The target is a response regulator receiver protein from Desulfovibrionaceae.

Target sequence: MSNKEISEMKLLVAEDSRPVMLVLKTYIKQLGIEPEYAESGTVAFDKLSSNKFDLAFMDVHMPEMDGREVVSRVREDGTTIPIIAMTTGDDPELLVSCLDAGYNSFLLKPIQKDELTQIIIKFHKKMN

Starting minibinder sequence: MTPEQREKIRLILARWMEKMAKAKSKRTKKRLKKEIMKELRDQFTPAQIVQGVLEKIQELADN

Predicted structure:
Amino acid sequence: MSNKEISEMKLLVAEDSRPVMLVLKTYIKQLGIEPEYAESGTVAFDKLSSNKFDLAFMDVHMPEMDGREVVSRVREDGTTIPIIAMTTGDDPELLVSCLDAGYNSFLLKPIQKDELTQIIIKFHKKMN
Amino acid sequence: MTPEQREKIRLILARWMEKMAKAKSKRTKKRLKKEIMKELRDQFTPAQIVQGVLEKIQELADN
């Protein structure tokens, strides 16, 4: 537990927009992390159910299965890792529903490198 | 928002989360979700609600 380097974190990034995904990949790789990716809610749910992750970034709006549904379902299945919403942050009812679904924090789109980095560092510290 | 408004929305959200955690039925949870949105909209603008929810999430993440 206390021996895990930031580069050894197991991250999932669930985002259906390829340009956004490429930007996130670039930012995360600068920390030495090779994240797993999901391009839909169904894939994100399958990966969270099958693999152990330390932290996940989850778009709220995704095709097939909405991010809130993914989070709610994995919480019901006993998953406790931090899951960070990626959202525009302009709909108060949406944000209250994200709080209820079990998201642990937010990143506001467009995602800024410094904010993403700070969240990763923060949760890495909480693991150790 | 003023410090007083910020504290008020934080307390409203905290009380709601406690009620949601204790709720045992889907009907009760549905009612609580409607009630929190009405209470927030009656007192705050959409932008204030967004800021307050994000600040609450940050508070939870810091614990």

All structures and outcomes described here are computed predictions, and none has been tested in the laboratory.

The first variant carries the binder mutation p.Met20Gly, which is expected to leave affinity about the same. Met20, in helix 1, only grazes target Asp100, and glycine makes no lasting contact. Binder Lys33 also trades its salt bridge with target Asp100 for contact with target Ser97. The methionine appears to contribute little, and the starting sequence remains the best design so far.

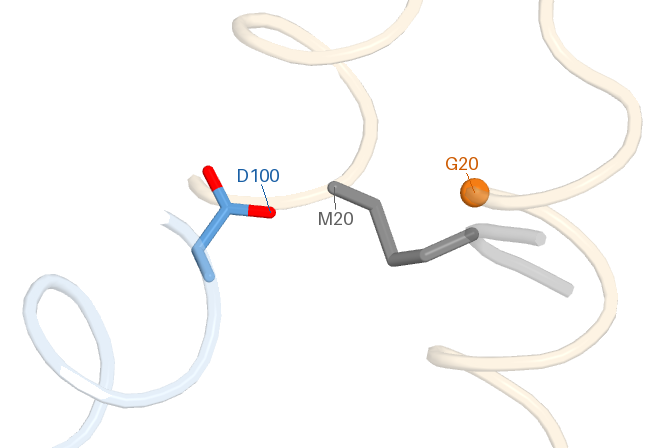
The p.Met20Gly site beside target Asp100, with the old side chain in gray, the new residue in orange and the target in blue. Here and below, any dashes link polar atoms that lie close in one sampled model; the text goes by what most predictions agree on, which may be fewer bonds.

In helix 3, p.Pro46Val is expected to reduce affinity. The proline lightly brushes target Pro92, whereas the valine variant cannot be placed reliably on the target. So small a contact explains little, but proline's restricted backbone may help shape this end of the helix. Pro46 stays.

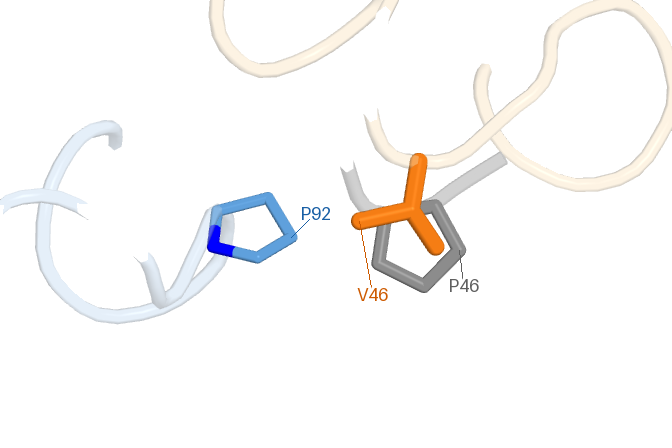
The p.Pro46Val site with target Pro92.

Further along helix 3, p.Ile57Ala is expected to enhance affinity greatly. Isoleucine rests against target Leu99, Ser105 and Phe106, while alanine reaches only Phe106. Binder Val53 now meets that same ring, and binder Met17 loses contact with target Leu99. A plausible reading is that the branched isoleucine crowds this surface, and that small, helix-friendly alanine lets the helix settle better. This variant becomes the best design so far.

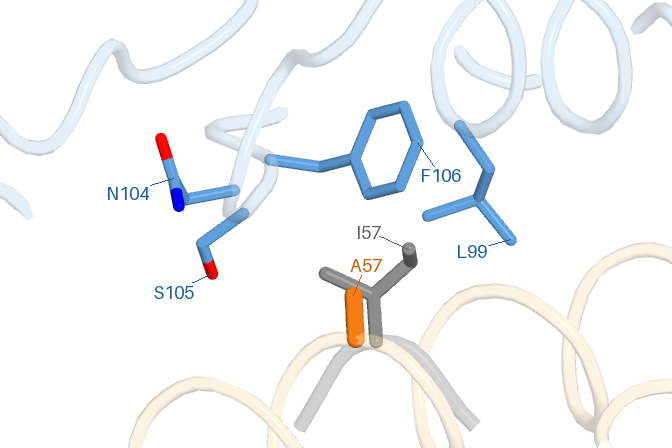
The p.Ile57Ala site with target Leu99, Asn104, Ser105 and Phe106.

Little change in affinity is expected from p.Arg41Lys, in helix 2. Both residues form a salt bridge with target Glu93, so either positive side chain seems to serve. The mutation is not carried forward.

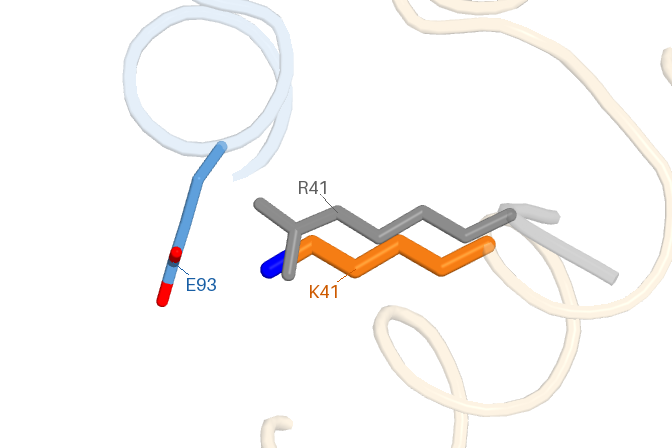
The p.Arg41Lys site with target Glu93.

The helix 3 mutation p.Leu60Val is expected to reduce affinity. Leucine has only a marginal contact with target Lys126, and valine makes a backbone hydrogen bond to it, so the contacts do not explain the loss. One possibility is that valine, which branches close to the backbone, suits the helix less well. Leu60 is retained.

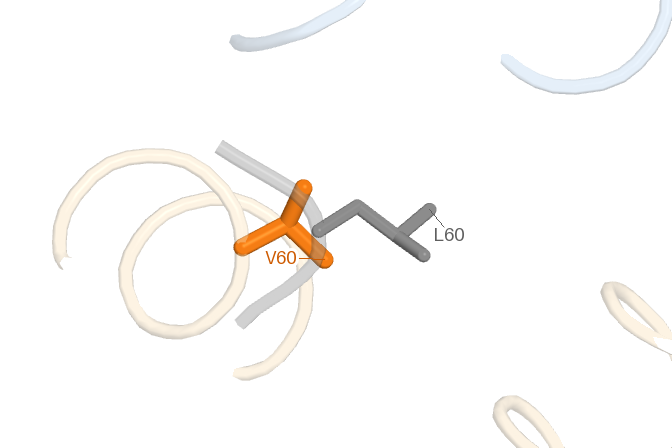
The p.Leu60Val site, with no target residue near enough to be drawn.

Also in helix 3, p.Val50Asn is expected to reduce affinity sharply. Valine nestles against target Gly89, Pro92 and Leu95. Asparagine holds none of these contacts, and the binder adopts a different pose. Burying a polar amide without hydrogen bond partners is costly, which probably makes it a poor match for this largely nonpolar patch. Val50 stays.

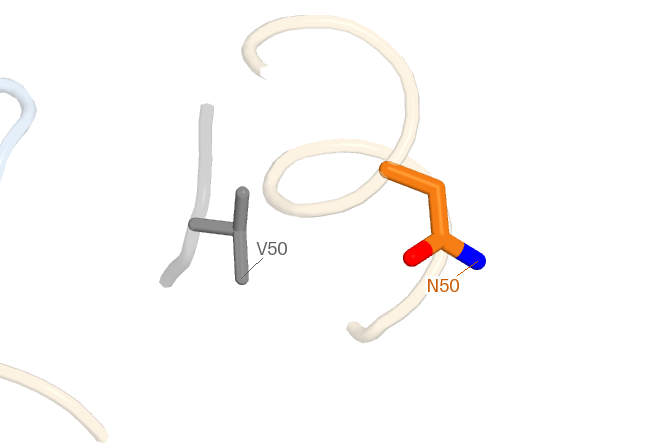
The p.Val50Asn site, with the old binder overlaid on the new pose and no target residue near enough to be drawn.

The mutation p.Ile36Val, in helix 2, is expected to enhance affinity. Both side chains only skim target Val96, and the differences appear elsewhere. Binder Trp16 gains contact with target Leu99, binder Met20 settles against target Asp100, and binder Lys26 forms a salt bridge with target Glu76. Removing one carbon may let the binder's helices shift into a better fit. Val36 joins Ala57 in the best design so far.

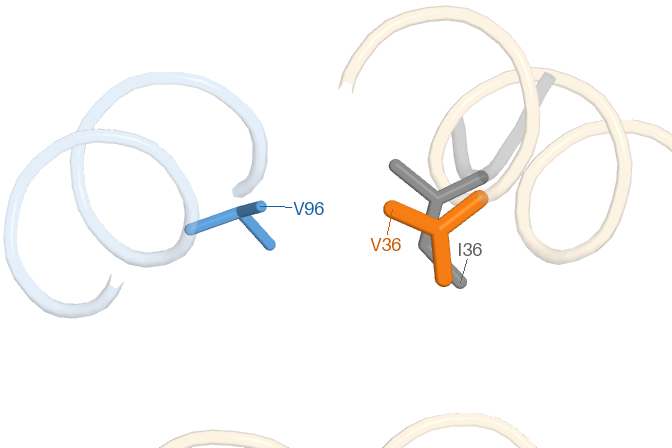
The p.Ile36Val site with target Val96.

On this background, p.Leu54Met in helix 3 is expected to reduce affinity. Methionine touches the same hydrophobic target residues as leucine: Leu95, Phe106 and Leu108. Binder Gln58 gains a hydrogen bond to target Lys122, but the bridge from binder Lys26 to target Glu76 disappears. The flexible methionine may fill the patch less snugly than leucine, which is kept.

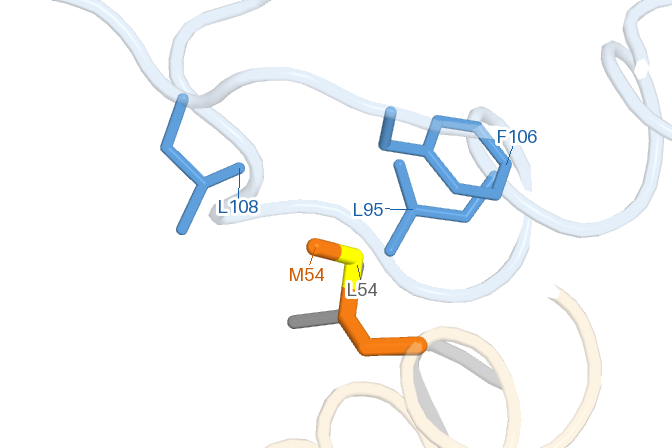
The p.Leu54Met site with target Leu95, Phe106 and Leu108.

The variant p.Pro46Tyr is expected to reduce affinity greatly. In the best design so far, binder Pro46 lies against target Pro92, and tyrosine does too, so the contacts offer no explanation. Since valine also fares poorly here, proline's compact ring or its backbone geometry may be what matters. The proline is again retained.

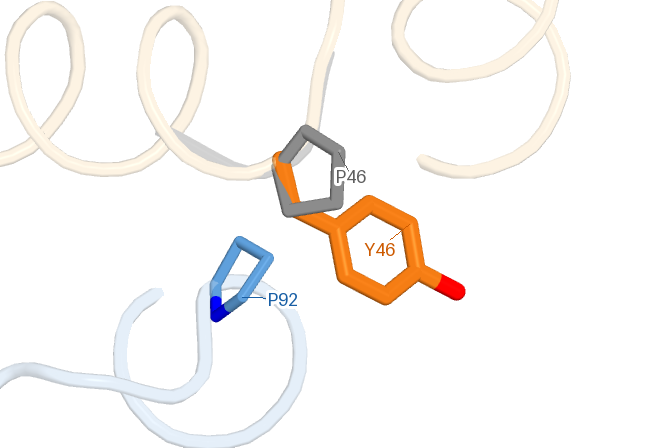
The p.Pro46Tyr site with target Pro92.

Placing an aromatic ring in helix 3 with p.Leu54Phe is expected to reduce affinity substantially. Like leucine, phenylalanine contacts target Leu95, Phe106 and Leu108. Binder Met37 gains contact with target Pro92, but binder Lys26 and Lys33 lose their respective target partners, Glu76 and Asp100. The bulky ring may nudge the whole binder out of position. Together with the methionine result, this suggests that shape matters here as well as hydrophobicity. Leu54 stays.

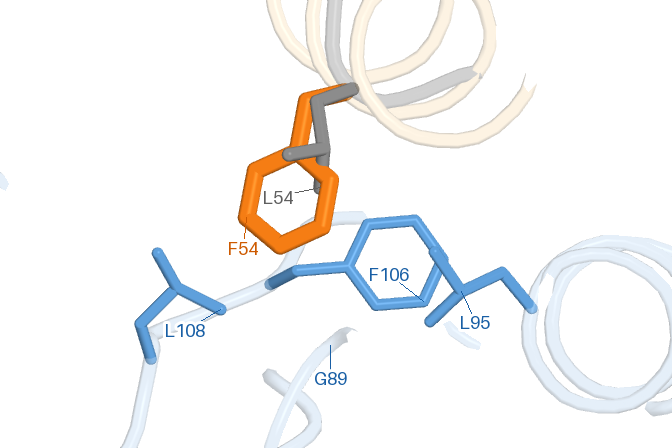
The p.Leu54Phe site with target Gly89, Leu95, Phe106 and Leu108.

In helix 1, p.Trp16Gly is expected to reduce affinity. Tryptophan covers target Val96, Leu99 and Asp100, while glycine has no side chain to reach them. Binder Met17 and Met37 pick up target Leu99 and Pro92, respectively, and binder Lys29 forms a salt bridge with target Asp100. Meanwhile, binder Lys26 and Lys33 lose target Glu76 and Asp100. The new contacts apparently cannot make up for these losses and the missing indole ring, and Trp16 is kept.

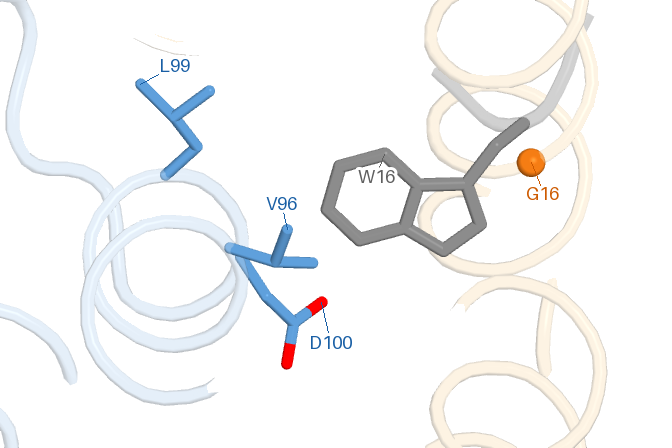
The p.Trp16Gly site with target Val96, Leu99 and Asp100.

One helical turn away, p.Met20Tyr is expected to reduce affinity. Methionine simply leans on target Asp100. Tyrosine keeps that contact and adds hydrogen bonds to the aspartate, including its backbone, while binder Met17 gains contact with target Leu99. These additions do not account for the outcome, a reminder that extra hydrogen bonds need not improve a design. The tyrosine is not adopted.

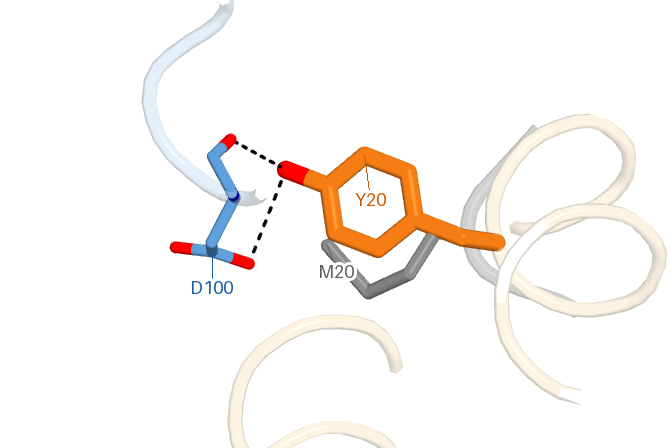
The p.Met20Tyr site with target Asp100.

Near the end of helix 3, p.Asp62Gln is expected to reduce affinity. Aspartate forms a salt bridge with target Lys122, whereas neutral glutamine only brushes target Lys122 and Lys126. Losing a negative charge beside these lysines is the likely cost, and Asp62 remains.

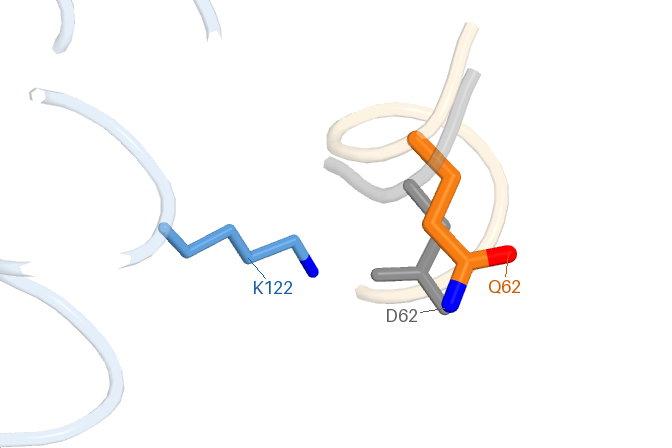
The p.Asp62Gln site with target Lys122.

The mutation p.Val53Tyr, in the middle of helix 3, is expected to reduce affinity severely. Valine fits against target Leu95, Leu99 and Phe106, but with tyrosine no dependable binding arrangement emerges. There is probably too little room among these nonpolar residues for a large ring with a polar tip. Val53 stays.

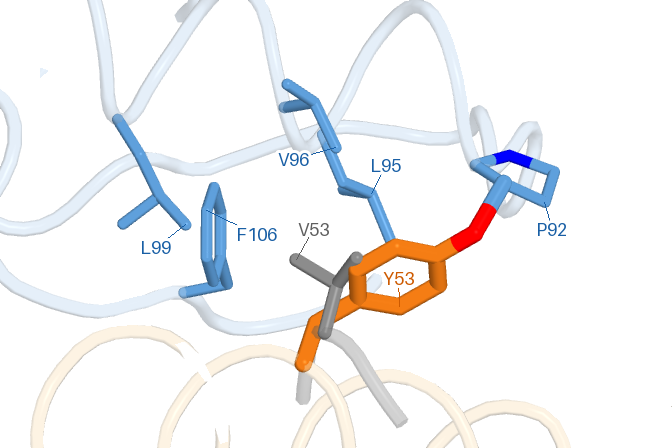
The p.Val53Tyr site with target Pro92, Leu95, Val96, Leu99 and Phe106.

Back in helix 1, p.Met20Arg is expected to enhance affinity. Arginine preserves methionine's contact with target Asp100, donates a hydrogen bond to its backbone and forms a salt bridge with its side chain. Glycine at this position changes little, and tyrosine fares worse despite its hydrogen bonds, so the complementary charge is the likeliest source of the gain. Arg20 is carried forward with Val36 and Ala57.

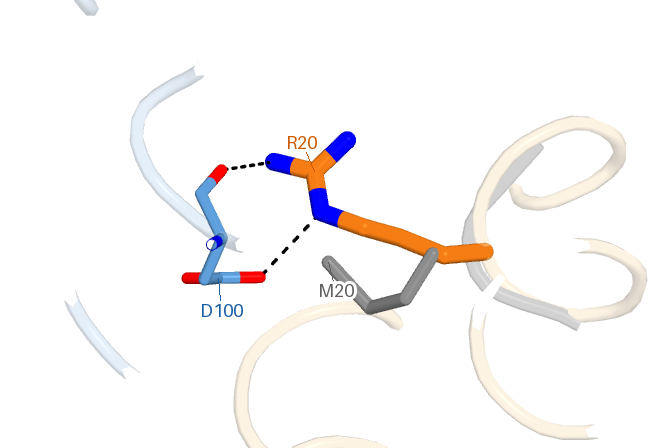
The p.Met20Arg site with target Asp100.

Affinity is expected to stay about level with p.Leu40Ala, in helix 2. Leucine makes only glancing contact with target Val96, and alanine has no persistent target partner. That contact seems dispensable, and the best design so far is unchanged.

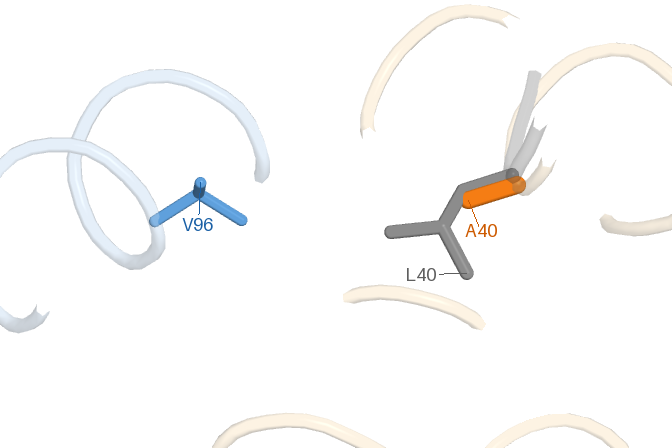
The p.Leu40Ala site with target Val96.

In the same helix, p.Val36Trp is expected to reduce affinity greatly. Valine just reaches target Val96, while the much larger tryptophan makes no stable contact with the target. Valine outranks both isoleucine and tryptophan here, which suggests that space is limited and that extra bulk disturbs the arrangement of the binder's helices. Val36 is retained.

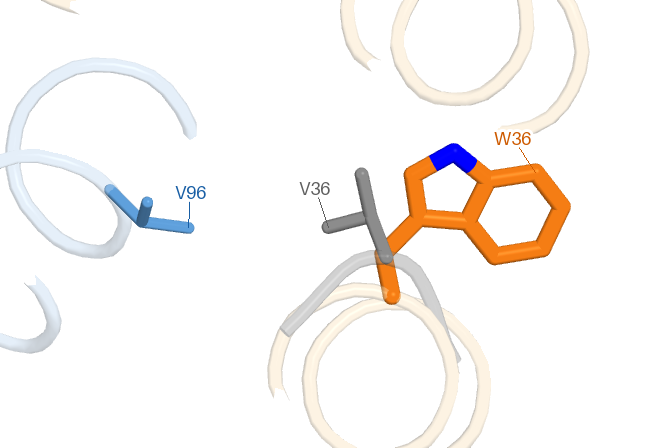
The p.Val36Trp site with target Val96.

The best design overall combines p.Met20Arg, p.Ile36Val and p.Ile57Ala. Together these mutations are expected to enhance affinity greatly over the starting design, and the interface is predicted with confidence.

Final minibinder sequence: MTPEQREKIRLILARWMEKRAKAKSKRTKKRLKKEVMKELRDQFTPAQIVQGVLEKAQELADN

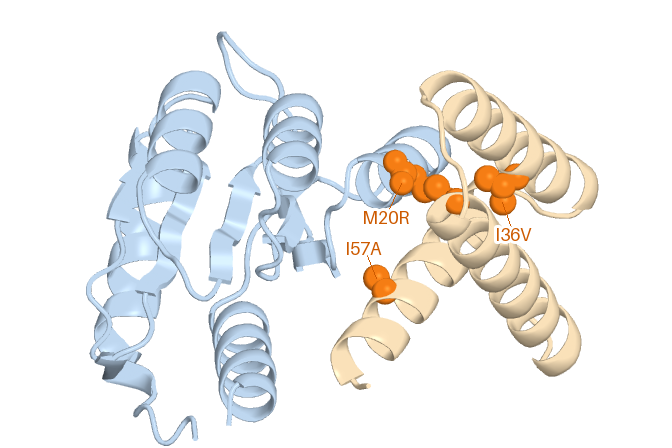
The whole final complex, with the target in pale blue, the binder in pale orange and the side chains that differ from the start as orange spheres.

Against this target, the predictions favor a binder whose helix 3 presents closely fitting nonpolar side chains of modest size. Binder Pro46, Ile49 and Val50 gather around target Pro92, while binder Val53 and Leu54 cover the patch formed by target Leu95, Leu99, Phe106 and Leu108. At binder position 57, beside target Phe106, a small alanine is strongly preferred to isoleucine. From the other helices, the broad ring of binder Trp16 spans target Val96, Leu99 and Asp100, and binder Met37 lies against target Glu93 and Val96, with a compact valine favored next to it at position 36.

Around this hydrophobic center, the predictions favor complementary charges: arginine at binder position 20 for target Asp100, and aspartate at position 62 for target Lys122. Binder Lys26 also pairs with target Glu76, although no variant isolates its contribution. The changes predicted to be most harmful are large aromatic residues at binder positions 36, 46, 53 and 54 and a polar asparagine at position 50. The predictions also advise against stripping the side chain from binder Trp16, neutralizing Asp62, placing tyrosine at position 20, or assuming that another nonpolar residue can stand in for binder Pro46, Leu54 or Leu60.